Redesigning a nanobody against a Streptomyces proteinase inhibitor

The surface this nanobody covers is made mostly of beta strands, with exposed hydrophobic side chains beside acidic and polar ones. It belongs to an SSI family serine proteinase inhibitor from Streptomyces. Every structure here, and every gain, loss or tie, is computed rather than measured.

Target sequence: MSIRYARAARSVPFLATTAAALAISMATPAMAAAPPGPSADLGILVFHGDDIRQYGLECAPDGGSHPDAGTACDQLRKVDGNLLTLRPGSHPACQKPETDPVDVEIMGRWNGMITVFNERYPNPKCAEVSAGLVVPVH

Starting binder: QVQLQESGGGLVQPGGSLRLSCAASGTIFSLLPMGWYRQAPGKERELVASITSQGRTNYAESVEGRFTISRDNVKNTLYLQMNSLKPEDTAMYYCRDLFFGSWGQGTQVTVSS

Folding the sequences together gives this model.
């Protein structure tokens, strides 16, 4: 007397799932929210004598190696990434002879567009008052 | 990504001159700020000169007036003209892409009588 075991395959019937599950899954991709604002990924270089400092600035979300990305990104959002607003203005520090120059180079993307900025400031104080919210100047 | 190849190093007597070259490939050279660094035996690698993408230059105090950094954006080449060389200029010289941080292999400069 031998007992032979037949294994019952019970997995067949659930392939006839309802069309309601497909309607639910099609609704899930609509959860995307509006973007939080213009994204950015900028490399910032600060040249002062033989000192070169480099920062990464990310916006939306705000971050990178920049020491205060939140403040920098807020300033950039106010001007919609217009880096020409970082140029020397009429401040008295910017009217002095170029005896201690600071060079700034910025390159990357703002809102998907390639963005480039290059400026020489006559001294660190001019760089600070002109660009200090975005460009860390010591 | 950026590939850098230095050349022009060698042995020179004090007061002599050398011109270093750095050939760049693999990206848009004209957009990159560049630098020359050097490392003497037993010392840390130090910046010698830098040049922005717009051609603005900066120099270490120890080489100012003697060395000139320049670039040729048509040839994708960085240069360092070194005049009035001193024994303390003896070092391995490296070019660097300051935006992406790539280094060349270095070229030896030896200033010796």
């Amino acid at each position: 007397m031998s007992i032979r075991y037949a294994r019952a395959a019970r997995s067949v019937p659930f392939l006839a799932t309802t069309a309601a599950a497909l309607a639910i899954s099609m609704a899930t991709p609509a959860m995307a929210a509006a973007p939080p604002g213009p994204s950015a990924d900028l490399g910032i270089l600060v040249f002062h004598g033989d000192d070169i400092r480099q920062y990464g600035l990310e916006c939306a979300p705000d971050g990178g190696s920049h020491p205060d990305a939140g403040t920098a990104c807020d300033q950039l959002r106010k001007v919609d990434g217009n880096l020409l607003t970082l140029r020397p203005g009429s401040h008295p520090a910017c009217q002095k002879p170029e005896t201690d120059p600071v060079d700034v180079e910025i390159m990357g993307r703002w809102n998907g567009m390639i963005t480039v900025f290059n400026e020489r400031y006559p001294n660190p104080k001019c760089a600070e008052v002109s660009a200090g919210l975005v460009v860390p100047v010591h | 990504q950026v590939q850098l190849q230095e050349s022009g190093g060698g042995l020179v007597q004090p007061g002599g001159s050398l011109r270093l070259s750095c050939a760049a490939s693999g990206t848009i050279f004209s957009l990159l700020p560049m630098g020359w660094y050097r490392q003497a035996p037993g010392k840390e690698r130090e910046l010698v000169a830098s040049i922005t993408s717009q051609g603005r230059t900066n120099y270490a105090e120890s080489v100012e007036g003697r060395f000139t950094i320049s670039r040729d954006n048509v040839k994708n080449t960085l240069y360092l003209q070194m005049n009035s060389l001193k024994p303390e200029d003896t070092a391995m010289y490296y070019c660097r892409d300051l935006f992406f941080g790539s280094w060349g292999q270095g070229t030896q400069v030896t200033v010796s009588s």

Numbering runs sequentially along each chain, not by an antibody scheme. Each candidate makes substitutions in the current lead, the best binder so far, and they carry forward only if it takes the lead.

The first candidate combines S53→T in CDR2 with F99→H in CDR3. S53 hydrogen-bonds to target E105 and N118, while F99 rests on target G43 and M107 and makes a backbone hydrogen bond to target Q54. The predicted interaction keeps about the strength of the starting design, which stays the lead. Both new residues preserve these contacts, which probably explains the tie.

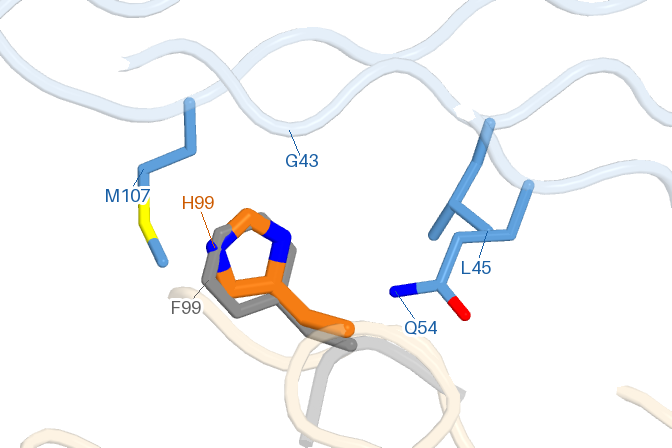
F99→H with target G43, L45, Q54 and M107, with the old side chain gray, the new one orange and target residues blue. Here and below, any dashes link polar atoms that lie close in one sampled model; the discussion ignores those that don't recur across predictions.

Next come L31→V in CDR1 and L98→G. L31 touches target M107, and L98 covers target F47 and I52. Against the current lead, the prediction is far worse. No reliable pose emerges. Glycine removes a hydrophobic side chain and loosens the backbone, a plausible cost, although the valine may contribute.

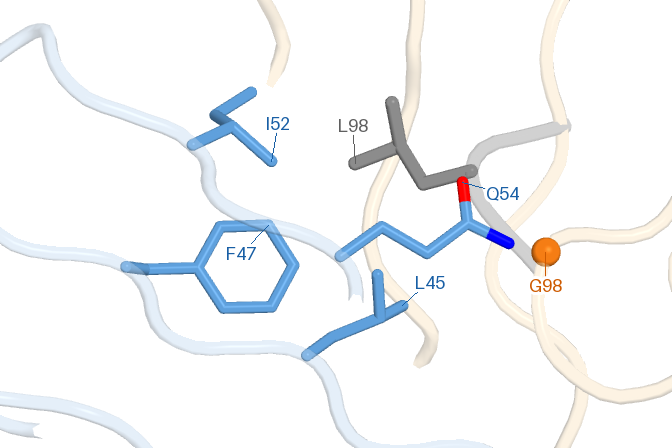
L98→G with target L45, F47, I52 and Q54.

R56→L and T57→Q change neighbours in CDR2. R56 forms a salt bridge with target D103 and lies against target E119 and the like-charged R120, to which T57 makes a backbone hydrogen bond. Predicted affinity is compromised. The binder cannot be placed with confidence, but leucine cannot form a salt bridge, which may be part of the reason.

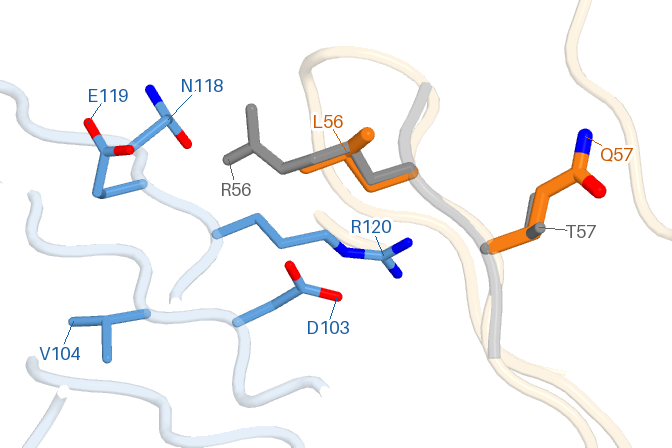
R56→L and T57→Q with target D103, V104, N118, E119 and R120.

Another candidate pairs P33→N with S50→Y. P33 sits on target L45, F47 and E105, and S50 also meets that F47. Adding these substitutions should make binding far weaker. The pose is uncertain. A polar asparagine may suit this largely hydrophobic patch poorly, or the pair may crowd each other.

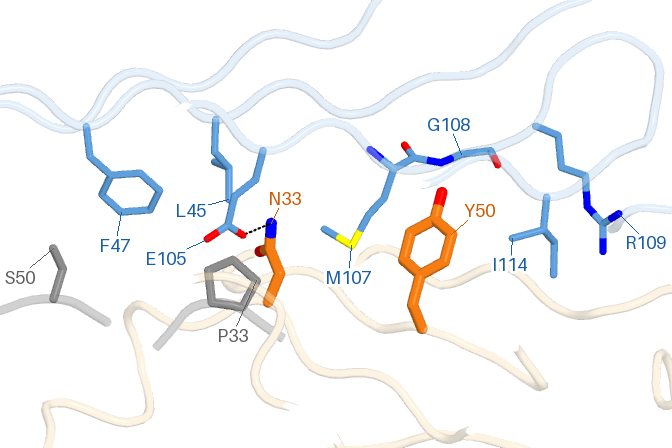
P33→N and S50→Y with target residues including L45, F47, E105 and M107.

S50→Y now appears with T52→H. Both old residues touch target F47, and T52 also touches target D103. The modelled interaction gains strength, and this candidate becomes the current lead. Y50 lies against target F47 and I52 and hydrogen-bonds to the backbone of target G49, while H52 adds a hydrogen bond to target D103. Either could supply the gain. Since tyrosine can fit, suspicion for the previous loss falls more on the asparagine.

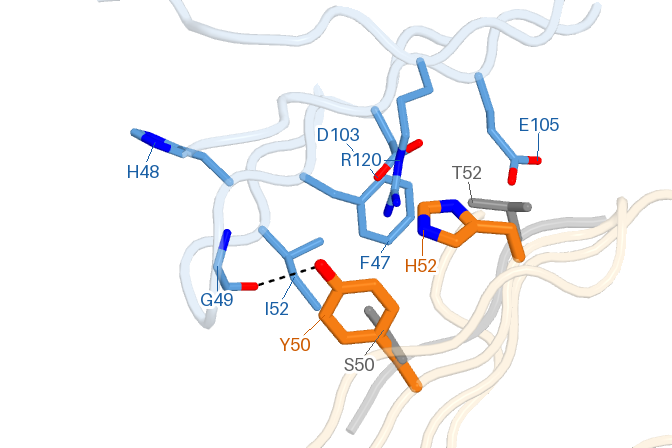
T52→H and S50→Y with target residues including F47, G49, I52 and D103.

On this background come P33→A and F99→H. P33 still contacts target L45, F47 and E105, and F99 touches target G43, L45 and M107. The computed comparison favors the candidate, so both substitutions join the lead. A33 only grazes the proline's partners, while H99 adds target E105 and I106 and a backbone hydrogen bond to target Q54. The pose shifts: binder I28, L31 and L47 reach target I114, V116 and I3 respectively, and Y50 loses its hydrogen bond. Histidine was earlier part of a tie, so its value may depend on its surroundings, perhaps on room left by alanine.

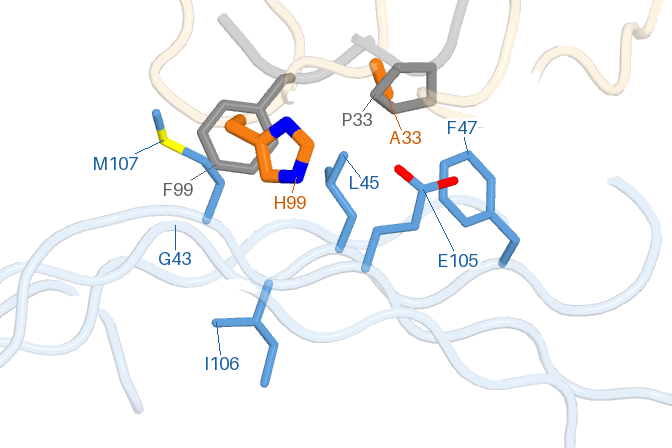
F99→H and P33→A with target G43, L45, F47, E105, I106 and M107.

Y59→E and G101→K place charges at the rim, where Y59 brushes target M1 and G101 brushes target Y5. Predicted affinity falls. E59 finds no lasting partner and K101 meets target Q54. Binder L47 trades target M1 and I3 for I52, and binder I28 leaves target I114, suggesting a less favorable seating.

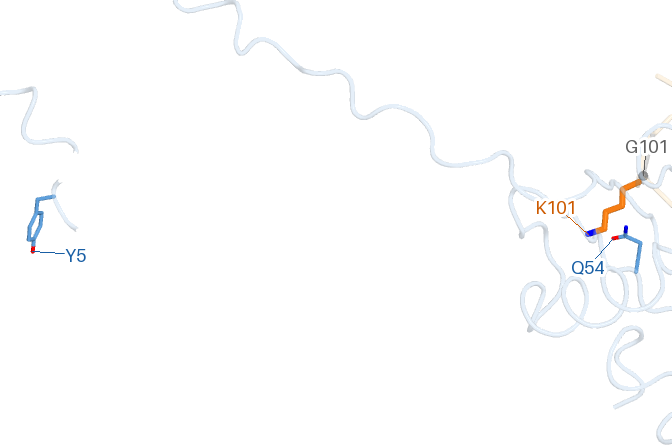
G101→K with target Y5 and Q54.

The next pair is S53→N and L98→V. S53 bonds to target E105 and N118. In the shifted pose, L98 rests on target I3 and L45, with a backbone hydrogen bond to target Y5. These changes are expected to make binding far weaker. No dependable pose is found. Asparagine may be too long for the serine's site, and valine too short for the leucine's.

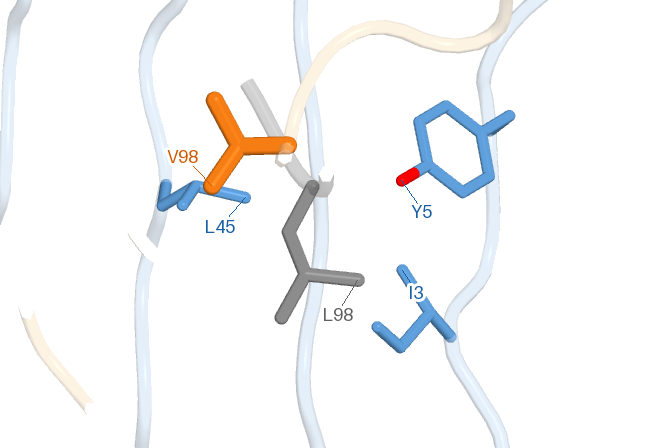
L98→V, laid onto the earlier design's pose, with target I3, Y5 and L45.

L98→I comes with F100→W. L98 has the contacts just described, and F100 covers target L42, G43 and M107. The predicted interaction loses much of its strength. W100 keeps the same partners, but I98 touches target L45 and I52, giving up target I3 and the bond to Y5. Binder L47 also leaves the target's N-terminus. Branching next to the backbone may fit position 98 poorly, as with valine, though tryptophan's bulk could matter too.

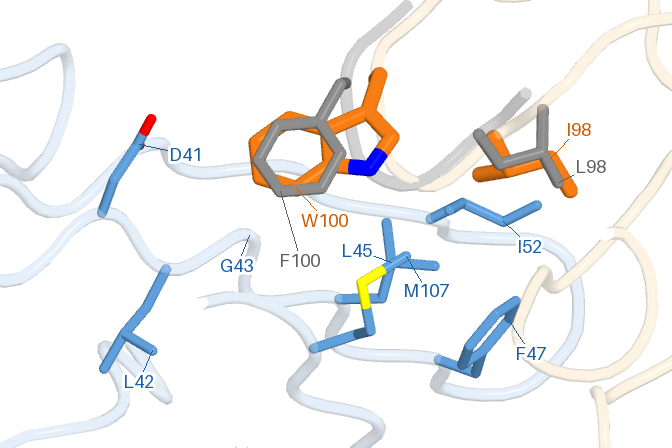
F100→W and L98→I with target residues including L42, G43, L45, I52 and M107.

R56→K and R96→F replace the arginines that pair with target D103 and lean on target Y5, respectively. The prediction is about level with the current lead, which stays. K56 loses the salt bridge and remains near target R120, while F96 touches target I3 and Y5, and binder L98 gains target F47. Added hydrophobic contact may offset the lost charge pair.

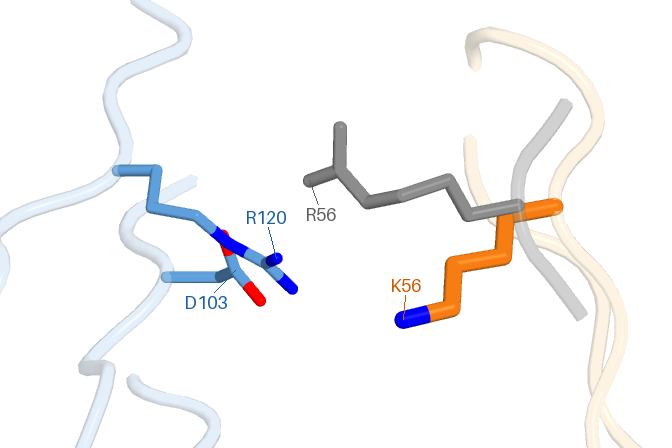
R56→K with target D103 and R120.

Next are S53→K and H99→Y. S53 bonds to target E105 and N118, and H99 nestles among target G43, L45, E105, I106 and M107. Computed affinity is severely compromised. There is no trustworthy pose to explain why, but both replacements are larger and either may overfill its site.

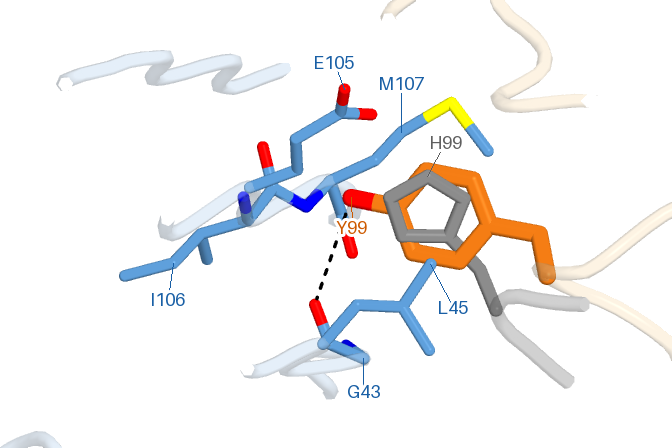
H99→Y with target G43, L45, E105, I106 and M107.

L31→V returns alongside S53→L. L31 lies on target M107 and V116, and S53 has its usual bonds to target E105 and N118. Adding the pair should weaken binding. V31 keeps its partners, whereas L53 merely touches target E105, and binder Q54 loses target N118. The missing hydrogen bonds are the likelier cause.

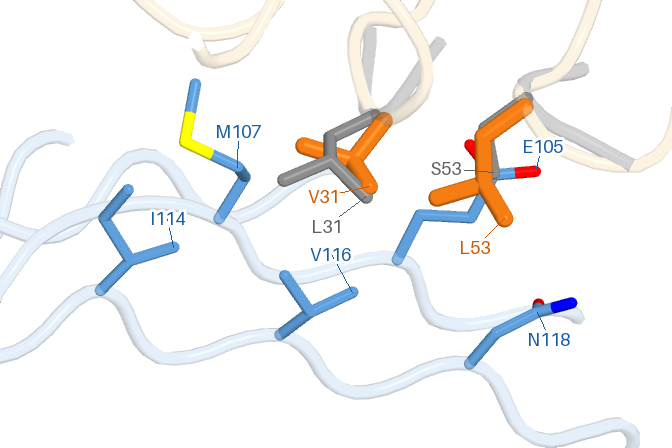
L31→V and S53→L with target E105, M107, I114, V116 and N118.

L31→V is then paired with D97→Y. L31 contacts target M107 and V116, while D97 only skims target Y5. The modelled interaction is far weaker than the current lead's. The pose is unresolved, so contacts offer no explanation. Each candidate with V31 has lost, but always with a second substitution present.

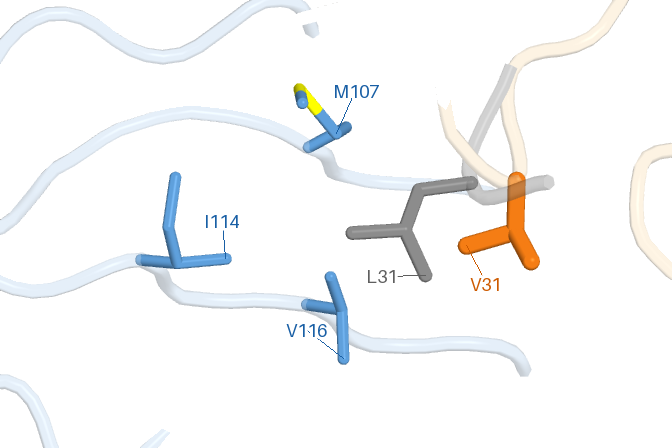
L31→V, laid onto the earlier design's pose, with target M107, I114 and V116.

Y50→P and N58→F follow. Y50 spans target M1, F47 and I52, and N58 just reaches that M1. Compared with the current lead, the prediction is much worse. P50 retains only target I52, and although F58 meets target F47, D50 and I52, binder L47 and R96 lose contacts near the target's N-terminus. Proline probably costs aromatic packing and may distort the binder's strand.

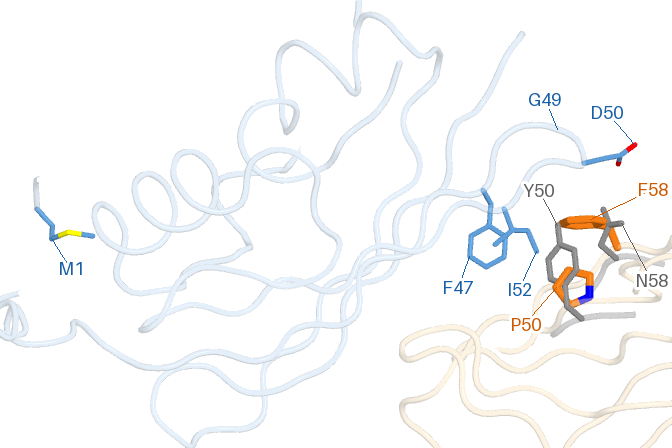
Y50→P and N58→F with target M1, F47, G49, D50 and I52.

S53→D and R56→P alter the residues that bond to target E105 and N118 and pair with target D103. Predicted affinity drops sharply. D53 puts a negative charge beside target E105, P56 has no stable contact, and binder L47 and Y50 lose target M1. Charge repulsion and the lost salt bridge probably compound each other.

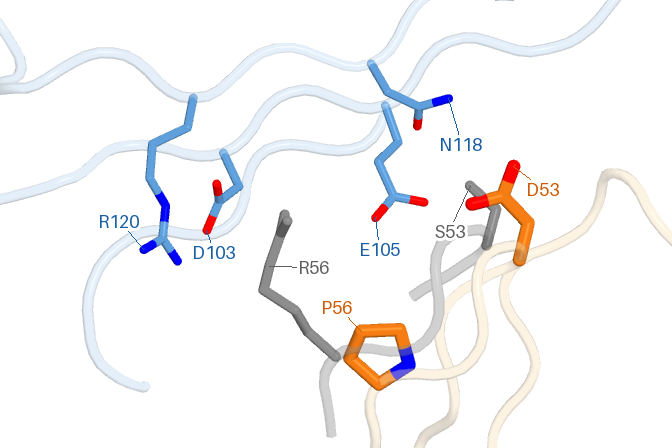
S53→D and R56→P with target D103, E105, N118 and R120.

H52→T restores a starting residue and comes with N58→R. H52 now touches target F47 and D103 and hydrogen-bonds to target E105, while N58 grazes target M1. These substitutions should make binding tighter, and both enter the current lead. T52 keeps target F47 and the bond to E105. R58 lies along target M1 and G49 and forms a salt bridge with target D50. That charge pair is the likeliest source of the gain, though it is not tested alone.

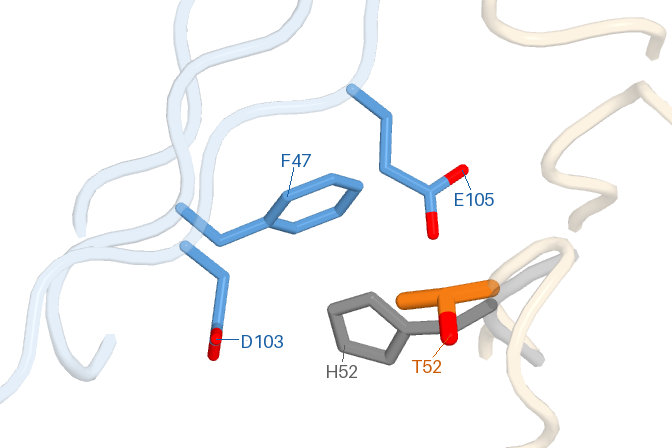
H52→T with target F47, D103 and E105.

H99→Q is combined with G101→F. H99 sits among target G43, L45, E105, I106 and M107, and G101 hardly meets target Y5. The predicted interaction loses a great deal of strength. Q99 hydrogen-bonds to the backbone of target G43 but gives up target E105, I106 and M107. F101 meets target Q54, and binder I28 and L47 lose the same contacts as with K101. A ring may matter at 99, and a large side chain at 101 may displace the binder.

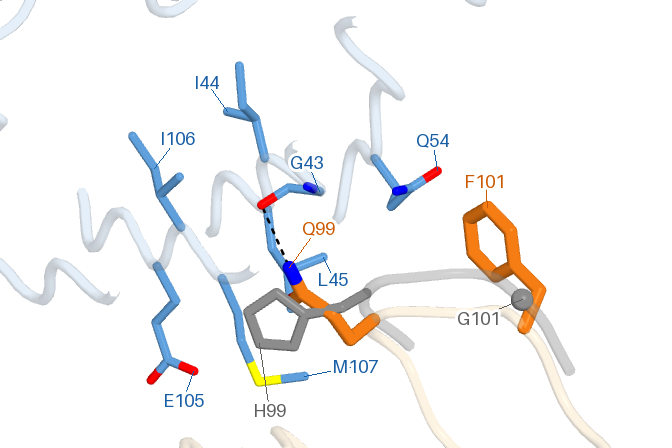
H99→Q and G101→F with target residues including G43, L45, Q54, E105 and M107.

The best design overall carries P33→A, S50→Y, N58→R and F99→H, with position 52 back to threonine. It is predicted to bind far better than the start, and its interface is modelled with confidence.

Final binder: QVQLQESGGGLVQPGGSLRLSCAASGTIFSLLAMGWYRQAPGKERELVAYITSQGRTRYAESVEGRFTISRDNVKNTLYLQMNSLKPEDTAMYYCRDLHFGSWGQGTQVTVSS

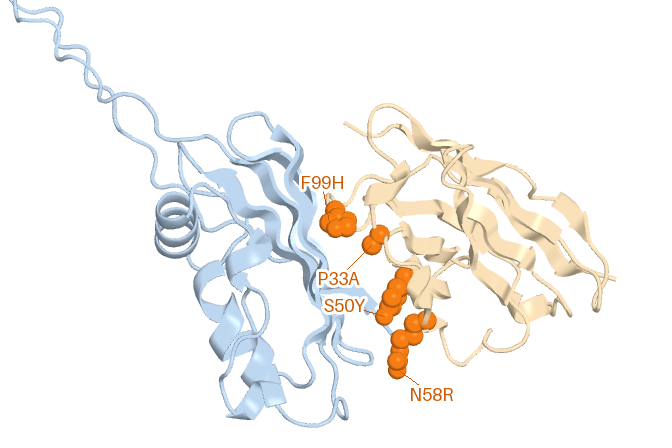
The whole final complex, target pale blue and binder pale orange, with side chains that differ from the start as orange spheres.

The predictions favor a binder that covers this target's hydrophobic strands with closely fitted side chains. That means tyrosine at 50 over target M1, F47 and I52, leucine at 98 on target I3 and L45, and a compact ring such as histidine at 99 among target G43, L45 and M107. Binder L31, L32 and F100 also gather on target M107, while framework L47 holds the target's N-terminus and a small alanine is accommodated at 33.

For the target's acidic residues, they favor complementary partners: a small hydroxyl side chain at 53 for target E105 and neighbouring N118, a hydrogen-bonding residue at 52, and arginines at 58 and 56 for target D50 and D103. Lysine at 56 is tolerated, at least alongside F96.

They disfavor larger non-hydroxyl or charged residues at 53, glycine or beta-branched residues at 98, tyrosine or glutamine at 99, proline at 50 or 56, and bulk at 101. Because every candidate changes two positions, these preferences are inferences, firmest where different substitutions point the same way, as at 53 and 98.